# Shaping a minibinder against a Rhodobacterales peroxiredoxin

The binder covers a patch of loops, strands and a short stretch of helix on a thioredoxin-dependent peroxiredoxin from Rhodobacterales. This surface mixes aromatic rings, threonines and positively charged side chains.

Target: MPKDQPMTRLQAGDTAPNFTLPGHDGKTYHLSDFRGQRVVLFFYPADNTPTCTTENAEFATHAEAFAAAGVQLIGINRDSLAKHTKFAAKLALPFPLLTDEDGAVSGAYDVWQEKSTFGKTYMGILRTTFLIGTDGRLEMVWPVTRLAGHVDSVLTSCLSKN

Starting minibinder, 85 residues: SSERFKRDLRRELRIAERFLRLAARRSRGALRRYARDLLRRVRRFRRAVPRLTLAEAEAEALPLAKEADEEVDGGSPYREFAREQ

The two are predicted to dock like this:
């Protein structure tokens, strides 16, 4: 019998949980600072892994298109500011990576969950992208089960909602 | 029991191998190379399981579980594939 795949319980229409987190660029980010602007917030498990590198690079490739649509990109996981700084510099990321050191924000977005594979249980981030509207409510939630085409789909959704 | 754990582990590893072959076919470049490398390591581990103690099998399973869940083709591709089997 196949195992259920966990996913966030948050959905379109929910209020996006607020946060105050440090970014690799030295700034502190408060979600409520973005009222009047849409935000794409993407949670990913760890810096420097092959899949997470591809995801961040693909967002960077499209960053001008997101900016032209008025959308702020923000990446987030639990890695340190030092690790984010190196990763962002290596990829020349034009958007901030936020550090959720204690996992509280990942928990509030319901993406910090128990995984069970090969008879082992452990905690990890579910790769998930949120589109947060100008009023601070979630407009779209993507549980990312396949990276190919994901960033294009997010951008397309942002453009279709102009 | 130890025998049940190792039997269940080998079954999951066979399913993961099928998934990783599909993931490699659907991927290109660095992600394809990574899927092929992970496939090789998963297959090697599966073949070794009968010779391992329970503690050894559990210790070797954890890093592979994290890789299978988090790294190939969008985060949890093994669990999605396994659910459909």
């Amino acid at each position: 019998m196949p195992k259920d795949q966990p996913m966030t319980r948050l959905q379109a229409g929910d209020t996006a949980p607020n946060f105050t987190l440090p970014g690799h660029d030295g700034k502190t980010y408060h979600l409520s600072d973005f009222r009047g602007q849409r935000v794409v917030l993407f949670f990913y498990p760890a810096d420097n892994t092959p899949t997470c590198t591809t995801e961040n690079a693909e967002f960077a490739t499209h960053a001008e298109a997101f900016a032209a649509a008025g959308v702020q990109l923000i990446g987030i996981n639990r890695d340190s500011l030092a690790k984010h700084t190196k990763f962002a510099a290596k990829l020349a990321l034009p958007f901030p990576l936020l550090t959720d050191e204690d996992g509280a924000v990942s928990g509030a977005y319901d993406v910090w969950q128990e995984k069970s594979t090969f008879g082992k249980t452990y905690m990890g981030i579910l790769r998930t992208t949120f589109l947060i509207g100008t009023d601070g409510r979630l407009e779209m939630v993507w549980p990312v089960t396949r990276l190919a085409g994901h960033v294009d789909s997010v951008l397309t959704s942002c453009l279709s909602k102009n | 029991s130890s025998e049940r754990f190792k039997r269940d582990l080998r079954r999951e590893l066979r399913i993961a191998e099928r998934f990783l072959r599909l993931a490699a076919r659907r991927s290109r470049g660095a992600l394809r190379r990574y899927a092929r490398d992970l496939l090789r390591r998963v297959r090697r581990f599966r073949r070794a399981v009968p010779r391992l103690t329970l503690a050894e099998a559990e210790a070797e399973a954890l890093p592979l579980a994290k890789e299978a869940d988090e790294e190939v083709d969008g985060g949890s591709p093994y669990r999605e594939f396994a659910r459909e089997q």

At the start, binder helices 1 and 3 surround target Phe118, helix 2 lies against target Pro50, and helix 4 reaches target Thr145. All structures and binding changes here are computed, not measured. Every swap is made in the binder, on the running best, which begins as the starting design.

## Variant 1

Q: What's the likely effect of Glu58→Asn/Glu80→Asp?

A: A predicted loss in binding. Glu58 in helix 3 only grazes target Lys120, while Glu80 in helix 4 hydrogen-bonds to target Thr145. Aspartate may fall short of that partner, but the variant has no reliable pose to check.

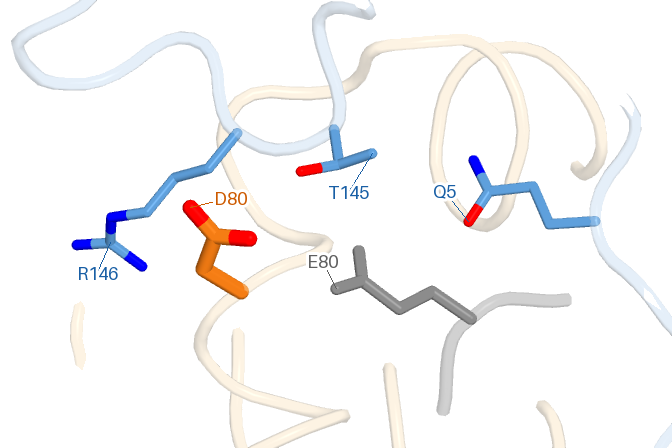
Glu80→Asp laid onto the earlier pose, with the old side chain gray, the new one orange, and target Gln5, Thr145 and Arg146 blue. Only one of the repeated predictions is pictured each time, with dashes for its possible hydrogen bonds; the description keeps to bonds found in a majority of the models.

## Variant 2

Q: With Asp69→Tyr/Asp73→Ser, would you expect a stronger or weaker binder?

A: Much weaker, by prediction. In helix 3, Asp69 hydrogen-bonds to target Thr117 and Tyr122, and Asp73 forms a salt bridge with target Arg146. The variant cannot be placed confidently; added bulk or lost charge could be responsible.

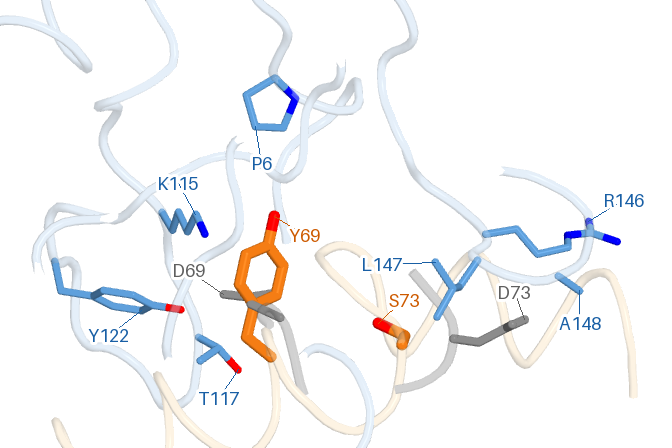
Asp69→Tyr/Asp73→Ser near target Thr117, Tyr122 and Arg146.

## Variant 3

Q: Is Ala65→Gly/Asp73→Leu predicted to be the better binder?

A: Yes, predicted far better, and it becomes the running best. In helix 3, Gly65 loosens alanine's contacts with target Thr117, Phe118 and Tyr122, while position 73 trades its salt bridge for leucine packing against target Phe118. Binder Glu58 and Asp69 gain salt bridges to target Lys120 and Lys115, respectively. Burying the phenyl ring plausibly helps, though neither swap is tested alone.

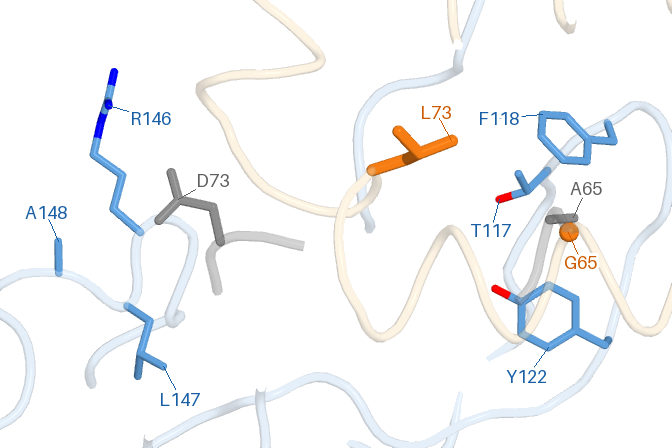
Ala65→Gly/Asp73→Leu near target Phe118, Tyr122 and Arg146.

## Variant 4

Q: What is Glu12→Ser/Glu58→Lys likely to do?

A: Cause a large predicted loss. Glu12 in helix 1 hydrogen-bonds to the backbone of target Phe118, which serine may not reach. Lys58 puts a like charge where glutamate pairs with target Lys120. Without a dependable pose, both explanations remain inferences.

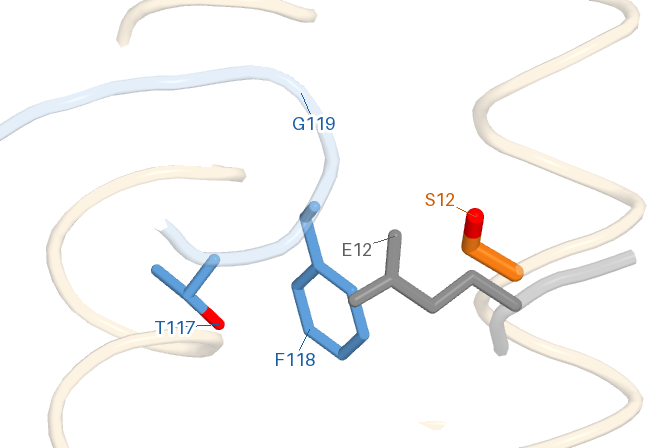
Glu12→Ser beside target Thr117, Phe118 and Gly119.

## Variant 5

Q: Would you call Pro63→Ala/Glu70→Asp stronger or weaker?

A: Stronger in the model, making it the running best. Both sit in helix 3, where position 63 makes no lasting target contact. Asp70 keeps glutamate's contacts with target Pro45 and Arg127 and adds a salt bridge to target Lys115. The shorter acid may position its charge better here.

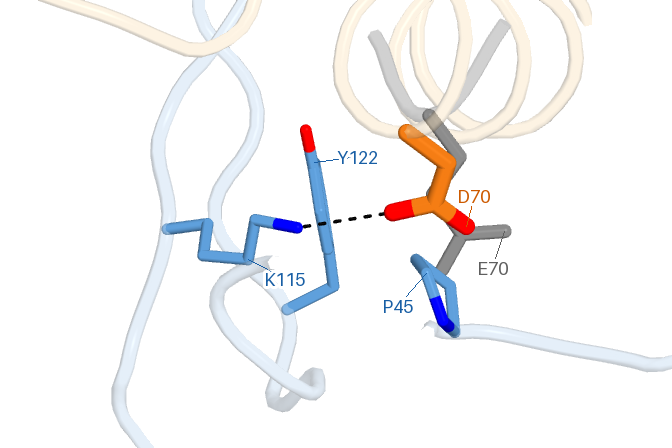
Glu70→Asp among target Pro45, Lys115 and Tyr122.

## Variant 6

Q: Is Lys66→Arg/Asp70→Glu predicted to bind better?

A: No, predicted worse. Either residue at binder position 66 rests against target Tyr122, but returning to Glu70 loses the bridge to target Lys115. This supports aspartate at 70, although some helix 4 contacts also disappear.

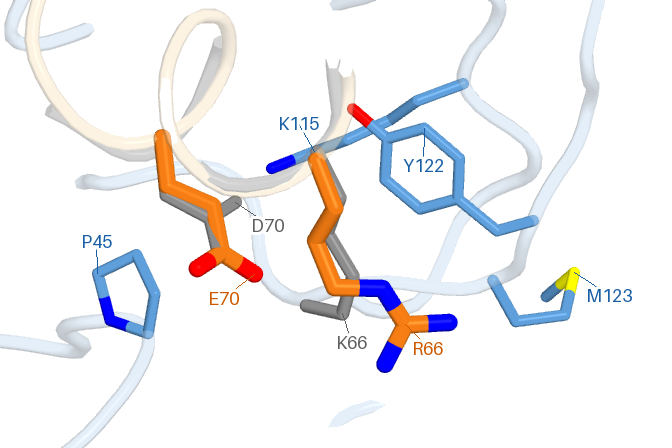
Lys66→Arg/Asp70→Glu near target Pro45, Lys115 and Tyr122.

## Variant 7

Q: What's the likely effect of Glu12→Tyr/Glu71→Ser?

A: A loss in modelled binding. Tyr12 still touches target Phe118, but its hydrogen bond goes to the backbone of target Met1. In helix 3, Ser71 keeps backbone bonding to target Thr51 but lacks glutamate's hydrogen bonds to the target's Thr49 and Thr51 side chains, probably for want of reach.

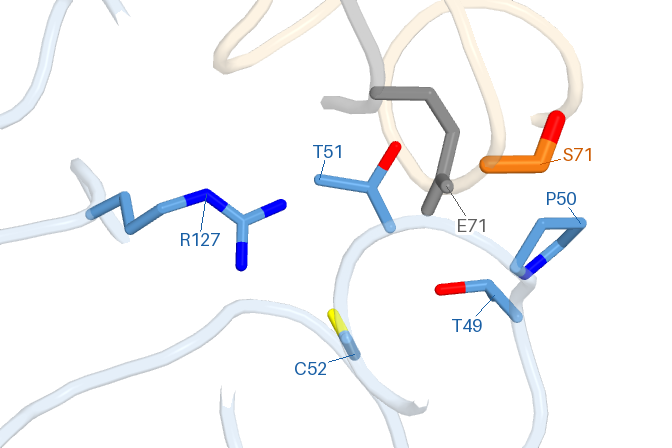
Glu71→Ser beside target Thr49, Pro50 and Thr51.

## Variant 8

Q: Would Gly74→Ala/Ser76→Glu give a stronger or weaker binder?

A: Weaker, as computed. Position 74, ending helix 3, only brushes the target either way. Loop residue 76 moves its backbone hydrogen bond from target Gln5 to Thr145, and binder Arg79 loses target Pro2 and Ser116. The rearrangement may cost more than it returns.

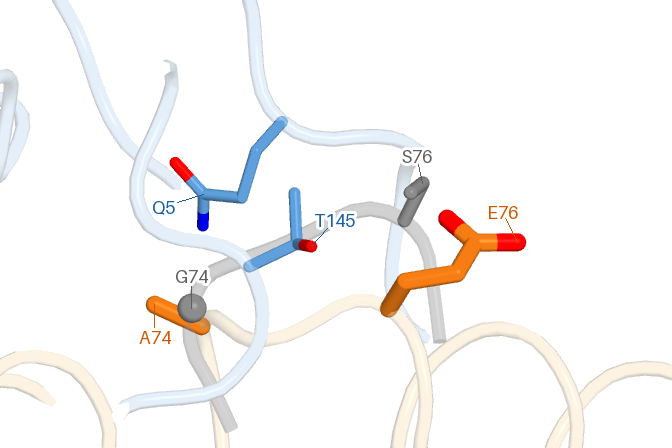
Gly74→Ala/Ser76→Glu near target Gln5 and Thr145.

## Variant 9

Q: Is Tyr34→Ile/Leu64→Val predicted to be the better binder?

A: No, predicted comparable, so the running best stays. Ile34 in helix 2 still meets target Pro50, and Val64 in helix 3 still meets target Phe118. Smaller nonpolar side chains seem sufficient for both contacts.

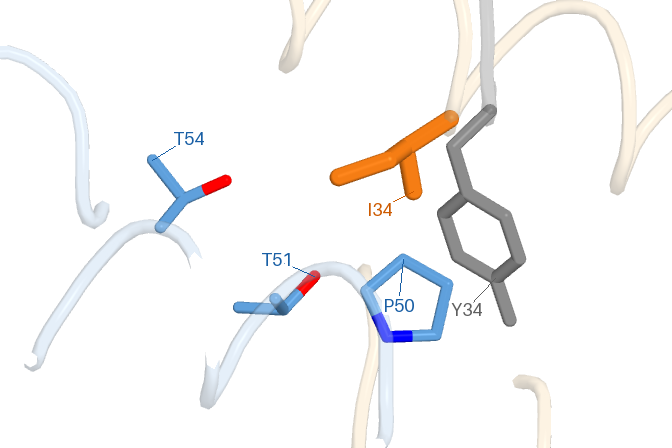
Tyr34→Ile near target Pro50, Thr51 and Thr54.

## Variant 10

Q: What would you expect from Phe5→Asn/Leu13→Ile?

A: A large drop in predicted binding. In helix 1, Phe5 lies across target Gly119 and Lys120, whereas the small, polar Asn5 finds no steady partner. Ile13 still contacts target Phe118, but binder Leu9 loses its packing there and Glu12 its hydrogen bond. The Phe5 ring may brace this helix, though the isoleucine could also disturb it.

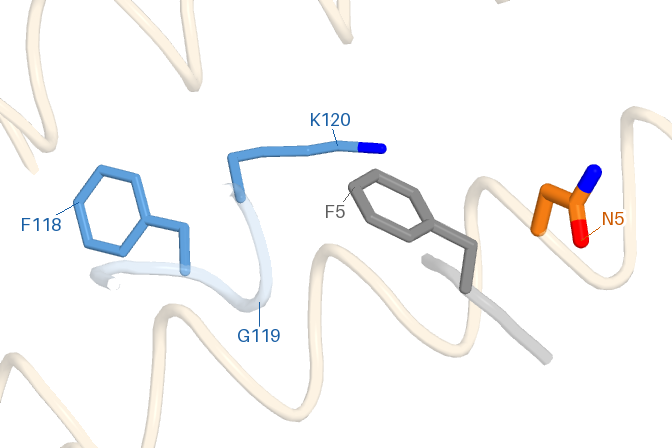
Phe5→Asn beside target Phe118, Gly119 and Lys120.

## Variant 11

Q: With Glu58→Gly/Arg79→Tyr, is the binder stronger or weaker?

A: Neither; it is predicted comparable and is not kept. Gly58 gives up the bridge to target Lys120. In helix 4, Tyr79 replaces arginine's hydrogen bonds to the target's Lys3 and Ser116 backbone with packing along target Asp4, Gln5 and Pro6, which may offset the losses.

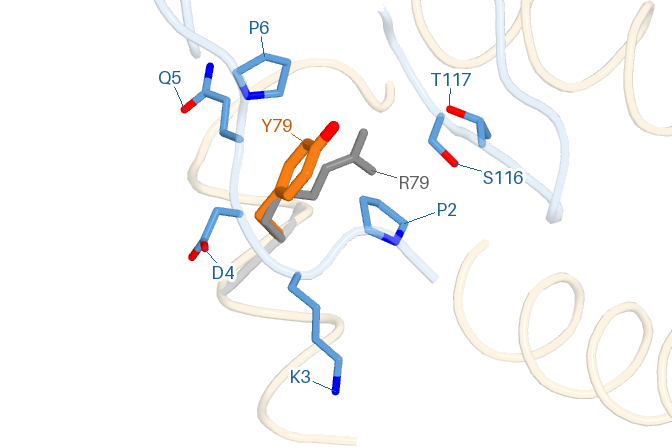
Arg79→Tyr near target Lys3, Asp4, Gln5, Pro6 and Ser116.

## Variant 12

Q: Is Asp70→Gln/Gly75→Thr predicted to improve binding?

A: No, predicted worse. Neutral Gln70 stays against target Pro45 but cannot form the salt bridge to target Lys115. Loop residue Thr75 only skims target Thr145, while binder Ser76 gains hydrogen bonds to it. The missing charge is a plausible cause.

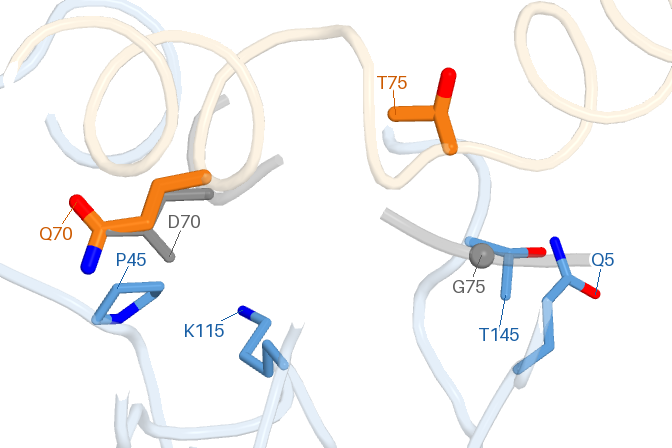
Asp70→Gln/Gly75→Thr near target Pro45, Lys115 and Thr145.

## Variant 13

Q: What's the likely effect of Gly65→Tyr/Tyr78→Val?

A: A large computed loss. The Gly65 backbone hydrogen-bonds to target Tyr122, and Tyr78 in helix 4 leans on target Pro2. So close an approach at 65 may leave no room for a ring, but no trustworthy pose emerges to confirm this.

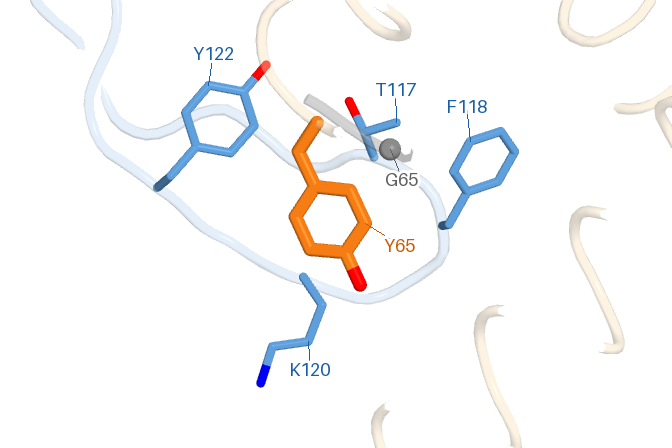
Gly65→Tyr among target Thr117, Phe118, Lys120 and Tyr122.

## Variant 14

Q: Would you call Ala16→Leu/Arg79→Gln stronger or weaker?

A: Weaker, the model predicts. Despite its size, Leu16 in helix 1 makes less contact with target Phe118 than alanine does, suggesting a poor fit. Gln79 loses arginine's hydrogen bonds to target Lys3 and Ser116 without the packing that tyrosine supplies.

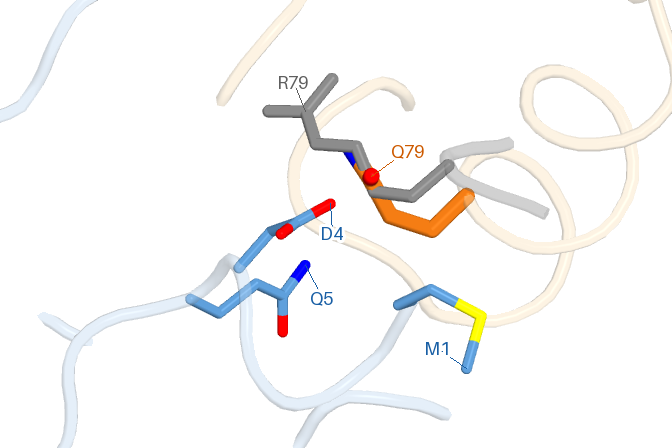
Arg79→Gln near target Met1, Asp4 and Gln5, with the old binder laid onto the new pose.

## Variant 15

Q: Is Glu12→Leu/Lys66→Val predicted to be the better binder?

A: No, predicted far worse. The binder adopts a different pose, with Leu12 making no stable contact and Val66 lacking lysine's packing against target Tyr122. Leucine cannot supply glutamate's hydrogen bond to target Phe118, which may help fix the orientation.

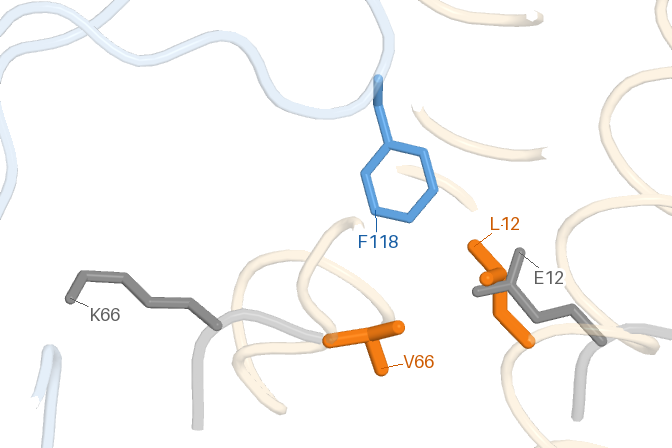
Glu12→Leu/Lys66→Val and target Phe118, with the old binder laid onto the new pose.

## Variant 16

Q: What is Ala63→Pro/Gly75→Thr likely to do?

A: Bring a large predicted gain, so it becomes the running best. The restored Pro63 has no steady target partner. Thr75, unlike glycine, packs against target Arg127 and pairs backbones with target Leu147, while binder Ser76 does likewise with target Thr145. Thr75 lacks its two new partners alongside Gln70 and Ala63 in variant 12, so any benefit seems to depend on context.

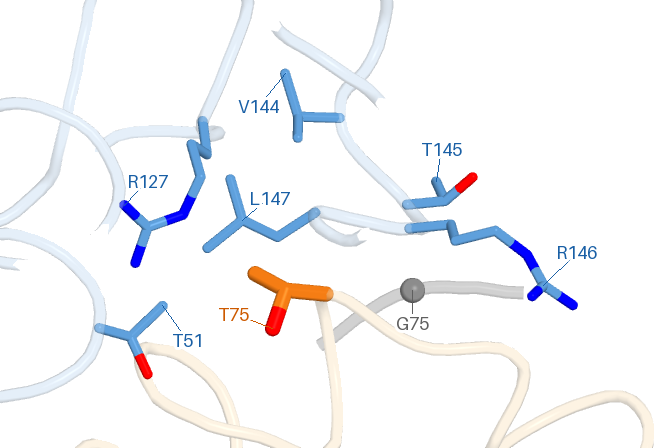
Gly75→Thr near target Arg127, Thr145 and Leu147, with the old binder laid onto the new pose.

## Variant 17

Q: Would Glu71→Gly/Arg83→His give a stronger or weaker binder?

A: Weaker, by prediction. Gly71 retains backbone bonding to target Thr51 but has no side chain to engage target Thr49 or Thr51. In helix 4, His83 loses arginine's salt bridge to target Asp4. Either loss could matter.

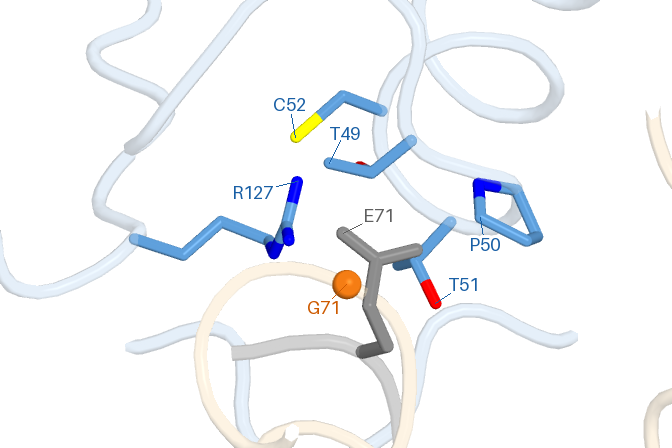
Glu71→Gly beside target Thr49, Pro50 and Thr51.

## What this target wants

The best design overall is variant 16, predicted to bind far better than the start. It carries Ala65→Gly/Glu70→Asp/Asp73→Leu/Gly75→Thr.

Final sequence: SSERFKRDLRRELRIAERFLRLAARRSRGALRRYARDLLRRVRRFRRAVPRLTLAEAEAEALPLGKEADDEVLGTSPYREFAREQ

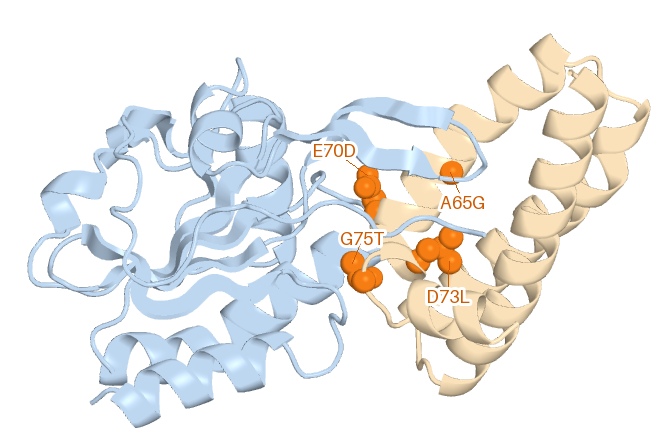
The final complex, with the target pale blue, the binder pale orange, and side chains that differ from the start as orange spheres.

Because the swaps come in pairs, preferences at single positions are inferences. The predictions favor a nonpolar pocket around target Phe118, built from binder Leu9, Leu13, Ala16, Val42, Leu64, Ala68 and Leu73. At its rim, binder Phe5 covers target Gly119 and Lys120, and binder Glu12 hydrogen-bonds to the target backbone.

They also favor acids along helix 3: Asp69 and Asp70 for target Lys115, and Glu71 for target Thr49 and Thr51. With Pro63 and Asp70 present, they favor Thr75 in a loop that pairs backbones with target Thr145 and Leu147.

Binder positions 34 and 64 appear to accept smaller nonpolar residues, and losing Glu58 is tolerated alongside Tyr79. The predictions argue against bulk at binder positions 16 and 65, a small polar residue at 5, and removing the acids at 12, 69, 70 or 71.